The target is a glycolipid-binding domain-containing protein from Bacillales.

Target sequence: MKQIAVWENKKSTGSEFLEVKSSEDNSIAKSSIISIENDTPLKIEYKIELTNWFTKNVKIDLLNLGKSLYLESNQNHQWFDEHGNEITELSGAIDIDISCSPFTNSLPINRVDWRLNKPQSFLMVYIKVPELTLKKVEQVYTLIKEEKDYQMFDYRSSSFQSTIQVDKDGLVIEYPKLFKRKY

Starting nanobody, numbered sequentially: QVQLVESGGGLVQAGGSLRLSCAVSGRIFSDFPTGWFRQAPGKEREFVATISASGSRTLYADSVKGRFTISRDTAKNMVFLQMNSLKIEDTALYYCAVLGLVYELGGSFGLEVDYWGQGTQVTVSS

Predicted structure:
């Protein structure tokens, strides 16, 4: 199964072209992003390998800056860099959150069996682009509306709050003030 | 939602002791480091002590090293500051904090305070 999504970035100039290929329990997400951040042009590619919507690994390439990040996770929620060294400060985080893409919001959305108005809390690896810094953060998702063709989630992280609309496949349709689905 | 509530402040004579407590609500306590900061009148808020999420690593400001001890009780979601041999210059409003570690590739770390308590006053008299 193959899915394509295109997002417009509403906070800064930019667009994302995402392709997700799924077979049984495995998915591979590949994306290209062109944006302008703080007057700096960025050409970004990422690849995420997933099993049952758990992250196996992620690679992020900042092509015009010659910088990259690789992370790998195991079934015990331990995280490792490209040299196989454990980053123990990230231990217990389940999902990644890439700052420049709404795709990673789909990870907990598609992994969890949601009940209406029941909050679920997760530890995440927040990946800030273009700095490529990592921080373990807590995020809370609550399914607040379920319709035939879309769902609405309340999303909270620290002091930030937003209501995110996703399609039947858990891909973001509208992330107010940040991202809008164009395809 | 994280809430931090400090207690145990008060008036104490120089050379005396106090124990500050901080109750940290929410899941975040067991996964993040915590610490104490203080602010004397007319001064900037300054670092006092931190303790790792596991409790295995501590760090102290030079001005309090050997006199103050930070500890935590994970079962009760509490962090403590034992203050011994108090000096007049230790008079301040003491804040509990939850910290975030920012990891940079290449192995360096930054610290951010993600949540502050409201503070508890410690006054040391002669």
């Amino acid at each position: 199964m193959k899915q394509i999504a295109v997002w417009e970035n509403k906070k800064s100039t930019g667009s994302e072209f995402l392709e997700v290929k799924s077979s049984e329990d495995n998915s591979i997400a590949k994306s290209s992003i062109i944006s302008i951040e703080n007057d700096t042009p960025l050409k970004i590619e990422y690849k995420i390998e997933l099993t049952n919507w758990f992250t196996k690994n992620v690679k992020i390439d900042l092509l015009n800056l010659g910088k990259s990040l690789y992370l790998e996770s195991n079934q015990n929620h331990q995280w490792f860099d490209e040299h196989g060294n454990e980053i123990t400060e990230l231990s217990g985080a389940i999902d990644i959150d890439i700052s420049c893409s709404p795709f990673t919001n789909s990870l907990p959305i598609n992994r969890v069996d949601w009940r209406l108005n029941k909050p679920q809390s997760f530890l995440m690896v927040y990946i800030k682009v273009p700095e490529l810094t990592l921080k373990k953060v807590e995020q809370v998702y609550t399914l607040i509306k379920e319709e035939k063709d879309y769902q609405m989630f309340d999303y909270r992280s620290s002091s930030f709050q937003s209501t995110i609309q996703v399609d039947k496949d858990g891909l973001v349709i509208e992330y107010p003030k940040l991202f809008k689905r164009k395809y | 939602q994280v809430q931090l509530v400090e207690s145990g402040g008060g008036l104490v004579q120089a050379g005396g002791s106090l124990r500050l407590s901080c109750a940290v609500s929410g899941r975040i306590f067991s996964d993040f480091p915590t610490g104490w900061f203080r602010q004397a009148p007319g001064k900037e808020r300054e670092f006092v002590a931190t303790i790792s999420a596991s409790g295995s690593r501590t760090l102290y400001a030079d001005s309090v090293k050997g006199r103050f001890t930070i500890s935590r009780d994970t079962a009760k979601n509490m962090v403590f500051l034992q203050m011994n041999s108090l000096k007049i210059e230790d008079t301040a409003l003491y804040y509990c904090a939850v910290l975030g570690l920012v990891y940079e590739l290449g192995g360096s770390f930054g610290l951010e305070v993600d949540y502050w308590g409201q503070g508890t006053q410690v006054t040391v008299s002669s």

All structures here are computed, and every change in binding is a model's prediction rather than a measurement.

What does I28T+L111I do to the nanobody? Ile28, in the CDR1 loop, only grazes the target's Glu138, and Leu111, in CDR3, has no stable contact. Predicted affinity falls sharply, so the starting design remains the reference, the best so far on which each variant is built. The variant cannot be placed reliably on the target. Such sparse original contacts don't explain the loss, and neither substitution can be singled out.

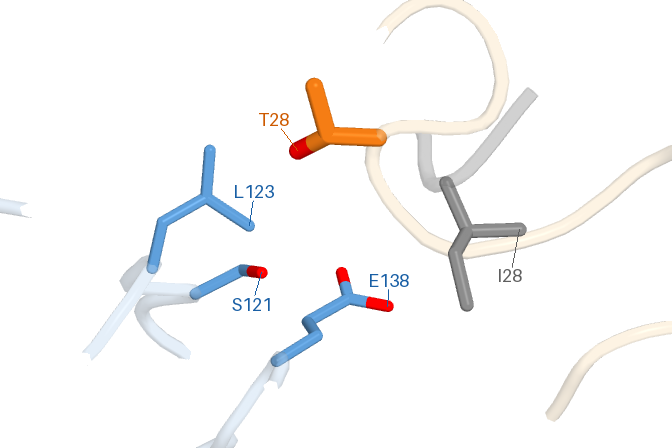
I28T overlaid on the reference pose, with the old side chain gray, the new one orange and target residues Ser121, Leu123 and Glu138 blue. Only one of the repeated predictions is pictured each time, with dashes for its possible hydrogen bonds; the description keeps to bonds found in a majority of the models.

How does L101V+E104T fare? In CDR3, Leu101 rests against the target's Glu89, while Glu104 brushes its Thr133. This variant is a better predicted binder and becomes the reference. Val101 and Thr104 make the same contacts as their predecessors, leaving the gain unexplained. Both are beta-branched, so one or both may help the loop hold an extended shape.

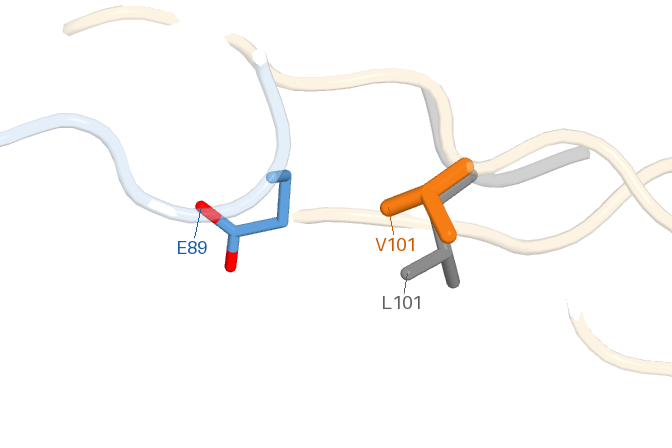
L101V beside the target's Glu89.

What about E112F? Glu112 in CDR3 lies against the target's Lys135 and forms a salt bridge with it. The variant underperforms badly in silico. No dependable binding pose emerges, probably because phenylalanine removes the charge pairing and puts a bulky ring in its place.

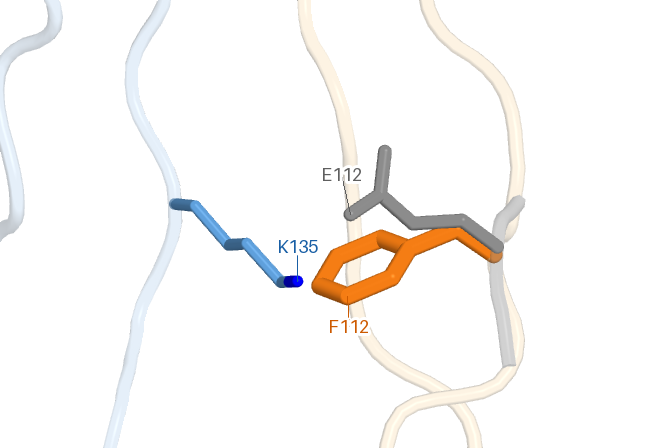
E112F overlaid on the reference pose, with the target's Lys135.

What happens with D31T+F32Y in CDR1? Asp31 touches the target's Leu123, and Phe32 sits against its Leu123, Lys136 and Val137. Predicted affinity is lower. Neither new residue holds a contact, and the binder's Ile28 and Val101 lose theirs, although Tyr103 and Leu105 gain some. The added hydroxyl may suit this largely nonpolar patch poorly, but Thr31 could also contribute.

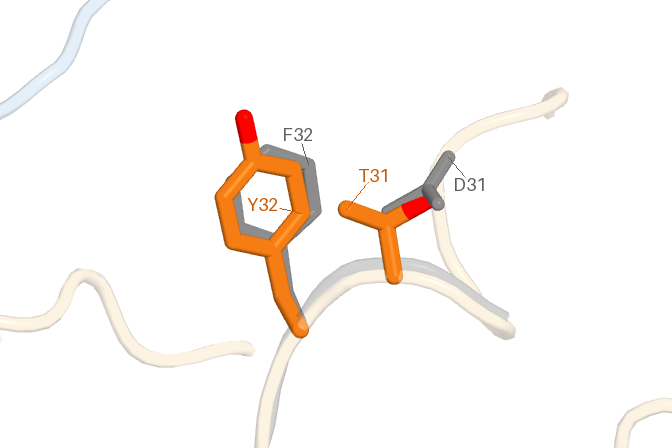
D31T+F32Y, with the old binder overlaid on the new pose and no target residue near enough to draw.

Does Y103F make a difference? Tyr103 in CDR3 packs against the target's Ile87 and Leu134, and forms a backbone-to-backbone hydrogen bond with the latter. Predicted affinity rises, making this the reference. Phe103 keeps those interactions and also reaches the target's Glu89 and Leu90, suggesting that the ring settles into this mostly hydrophobic site more easily without a hydroxyl. The binder's Thr104, Leu105 and Tyr115 gain contacts too, while Val101 loses one.

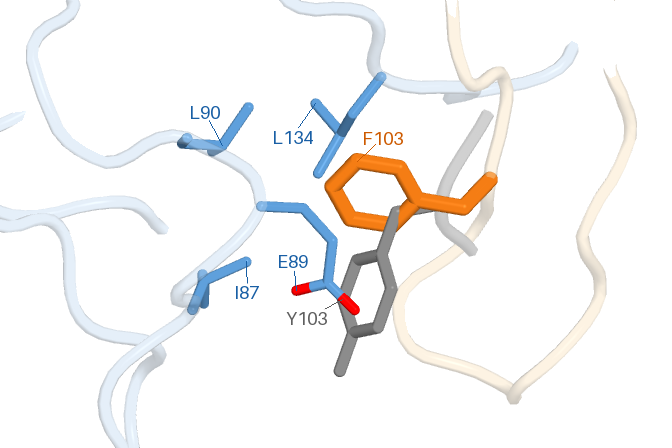
Y103F among target residues Ile87, Glu89, Leu90 and Leu134.

Where does F103V+Y115A lead? Phe103 occupies the site just described, and Tyr115, also in CDR3, hydrogen-bonds to the target's Glu138 and leans on its Ser158. The result is a poorer predicted binder. Val103 retains the backbone bond but no longer packs against the target's Leu90 or Leu134, and Ala115 makes no lasting contact. Both side chains seem too short, though their effects cannot be separated.

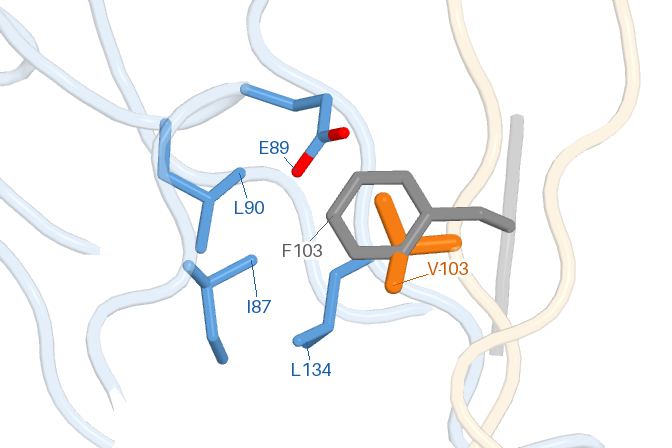
F103V with target residues Ile87, Glu89, Leu90 and Leu134.

What is the effect of D114S? Asp114 in CDR3 forms a salt bridge with the target's Lys135, and its backbone hydrogen-bonds to the target's Ser158. Predicted affinity falls. Ser114 preserves the hydrogen bond but loses the salt bridge, so a negative charge appears useful here even with the binder's Glu112 pairing with the same lysine.

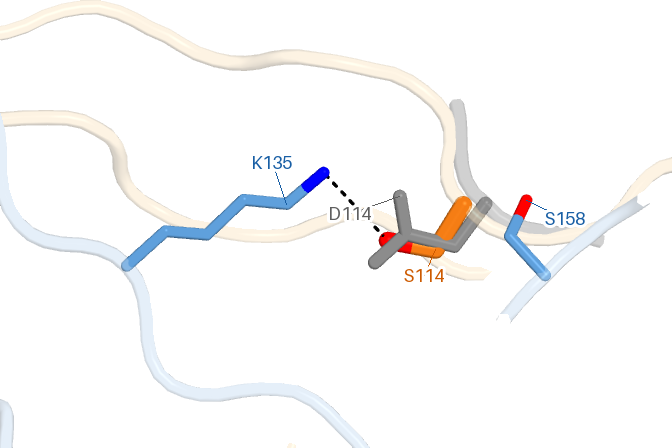
D114S near the target's Lys135 and Ser158.

How does CDR1 respond to R27N+F32D? Arg27 hydrogen-bonds to the backbone of the target's Ser121, and Phe32 covers the target's Leu123, Lys136 and Val137. This is a much poorer predicted binder. Asn27 only skims the target's Glu138, Asp32 has no stable partner, and the binder's Tyr115 loses its hydrogen bond. Replacing a packed ring with a small, charged group is a plausible cause, though losing the arginine may matter too.

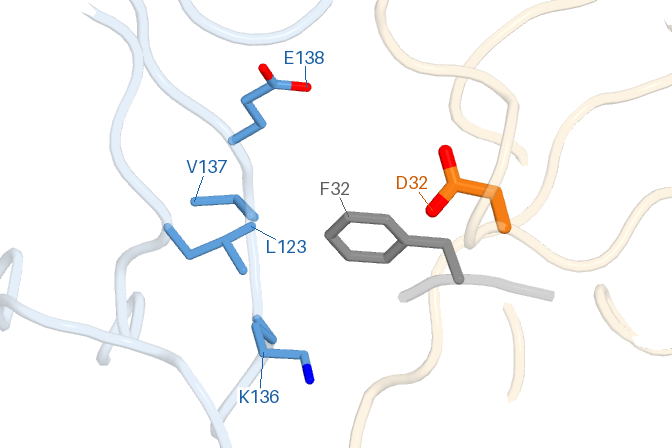
F32D with target residues Leu123, Lys136, Val137 and Glu138.

And D31A on its own? The binder's Asp31 rests against the target's Leu123. Predicted affinity is essentially unchanged, and the reference keeps its aspartate. Ala31 still touches that leucine and adds a hydrogen bond from its backbone to the target's Lys136. The acid therefore looks dispensable, which hints that Tyr32 was the trouble in D31T+F32Y, although threonine need not behave like alanine.

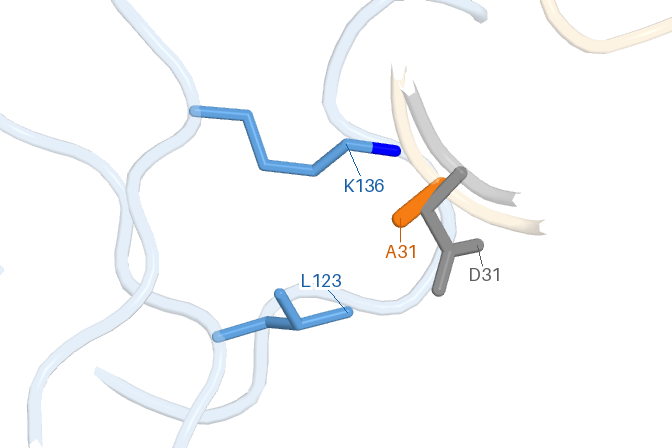
D31A beside the target's Leu123 and Lys136.

What does T104Y bring? Thr104 in CDR3 lies against the target's Thr133. The variant underperforms the reference in silico. Tyr104 keeps that contact, but its neighbors are affected: Phe103 loses the target's Leu90, and Leu105 trades the target's Leu69 and Ile87 for Leu132. The larger ring probably nudges the loop out of its hydrophobic seat.

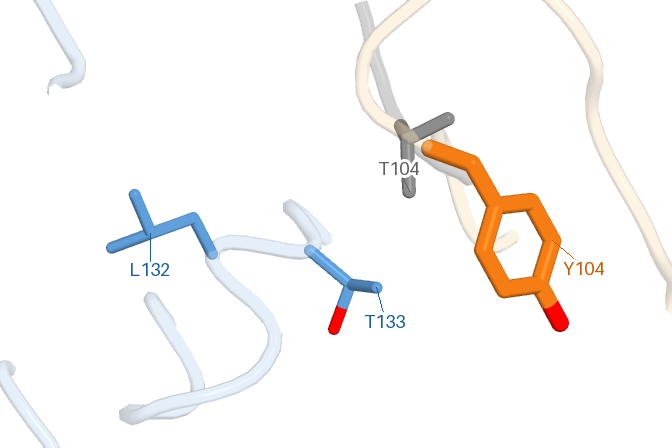
T104Y with the target's Leu132 and Thr133.

Does G110H change anything? Gly110 in CDR3 makes no consistent contact with the target. The variant outperforms the reference in silico and takes its place. His110 has no consistent contact either, so the interface offers no explanation. Replacing a flexible glycine might restrict the loop to more suitable shapes.

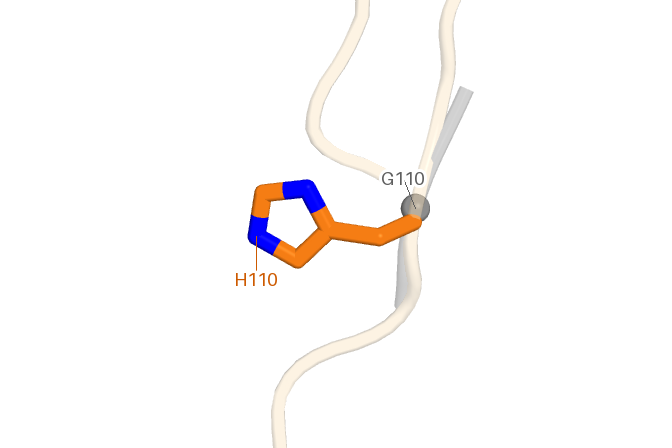
G110H, with no target residue close enough to show.

What comes of F32R+D114I? The binder's Phe32 lies on the target's Leu123, Lys136 and Val137, while Asp114 bonds to the target's Lys135 and Ser158. Predicted affinity is far lower. Arg32 exchanges the packing for a hydrogen bond to the backbone of the target's Lys136, and Ile114 merely grazes the serine. The binder's Asp31 and Tyr115 lose contacts as well. Giving up both an aromatic contact and a salt bridge likely costs more than the new bond returns.

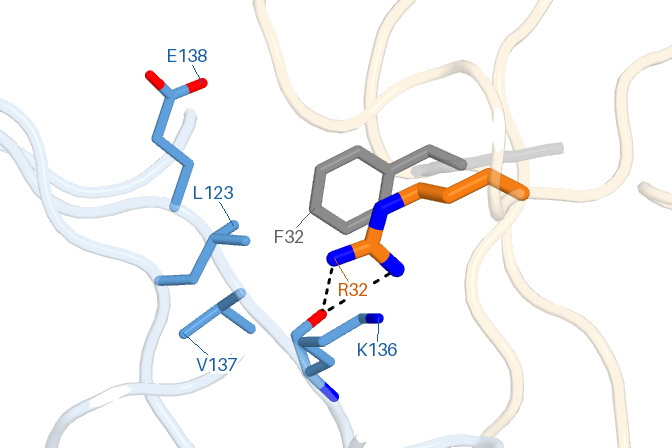
F32R with target residues Leu123, Lys136, Val137 and Glu138.

How does L105G compare? Leu105 in CDR3 nestles among the target's Leu69, Ile87 and Leu134. Predicted affinity falls steeply. Gly105 keeps none of these contacts, and the binder's Asp114 and Tyr115 lose hydrogen bonds. Glycine presumably leaves the hydrophobic patch uncovered while loosening the rest of the loop.

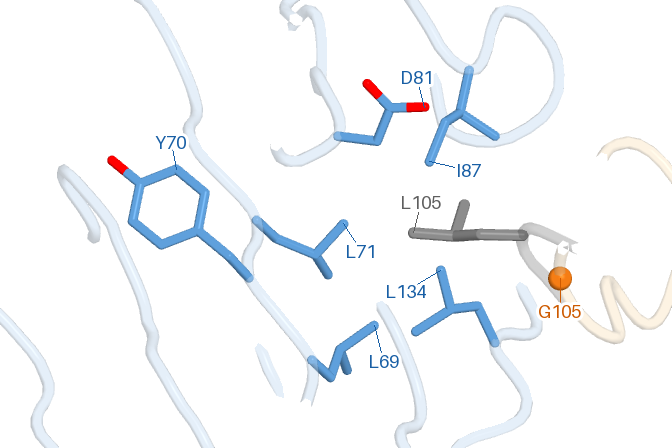
L105G amid target residues Leu69, Tyr70, Leu71, Asp81, Ile87 and Leu134.

What follows from F103D+Y115I? The binder's Phe103 contacts the target's Ile87, Glu89, Leu90 and Leu134, and Tyr115 engages the target's Glu138 and Ser158. The variant is a far poorer predicted binder, with a pose too uncertain to read contacts from. Aspartate would put a negative charge among hydrophobic side chains and beside a glutamate, while isoleucine cannot supply tyrosine's hydrogen bond. Either or both could be responsible.

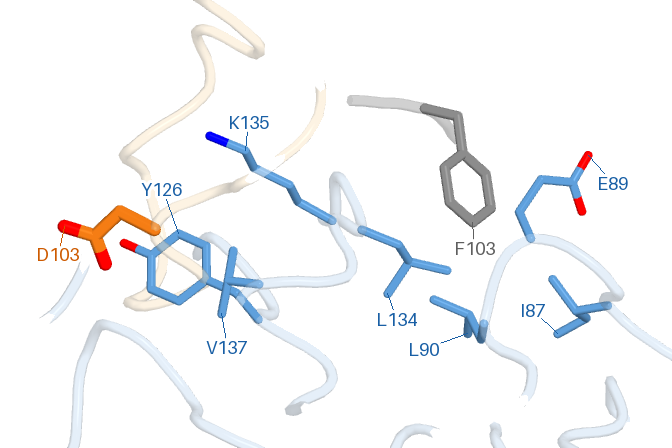
F103D overlaid on the reference pose, with target residues including Ile87, Glu89, Leu90 and Leu134.

What does F103Y do now that the binder carries His110? Phe103 still sits against the target's Ile87, Glu89, Leu90 and Leu134. With tyrosine restored, predicted affinity is lower. The backbone bond survives, but the ring stops packing against the two leucines, and the binder's Leu105, Asp114 and Tyr115 each lose an interaction. This agrees with Y103F: the hydroxyl seems to keep the ring from seating fully.

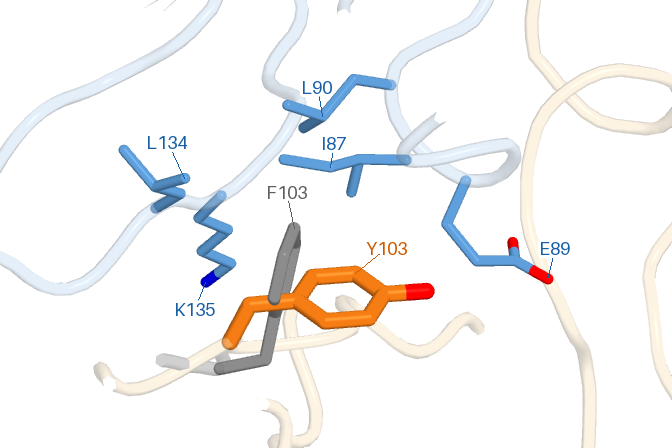
F103Y with target residues Ile87, Glu89, Leu90, Leu134 and Lys135.

The best design overall carries L101V+Y103F+E104T+G110H. It is a far better predicted binder than the starting nanobody, though confidence in its modelled interface is only moderate.

Final sequence: QVQLVESGGGLVQAGGSLRLSCAVSGRIFSDFPTGWFRQAPGKEREFVATISASGSRTLYADSVKGRFTISRDTAKNMVFLQMNSLKIEDTALYYCAVLGVVFTLGGSFHLEVDYWGQGTQVTVSS

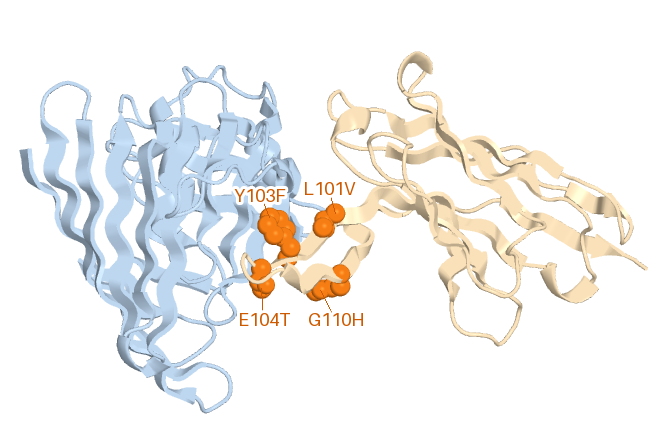
The final complex, with the target pale blue, the binder pale orange and the side chains that differ from the start as orange spheres.

Against this target, the predictions favor a CDR3 that pairs its backbone with the target's strand at Leu134 and covers the nearby Leu69, Ile87 and Leu90 with nonpolar side chains. On the binder, that means leucine at 105 and phenylalanine at 103, where it beats tyrosine in both comparisons. Between them, compact threonine is preferred to bulky tyrosine. Acids at binder positions 112 and 114 are both favored as partners for the target's Lys135.

The predictions also favor keeping the binder's Phe32 against the target's Leu123 and Val137, and its Tyr115 by the target's Glu138, though that evidence comes only from paired substitutions. Binder position 31 tolerates alanine, while His110 and the Val101 and Thr104 pair help for reasons the contacts don't reveal. The changes to avoid are removing either acid facing the lysine, stripping the side chain from 105, and, most likely, putting polar or charged groups in place of either interface phenylalanine.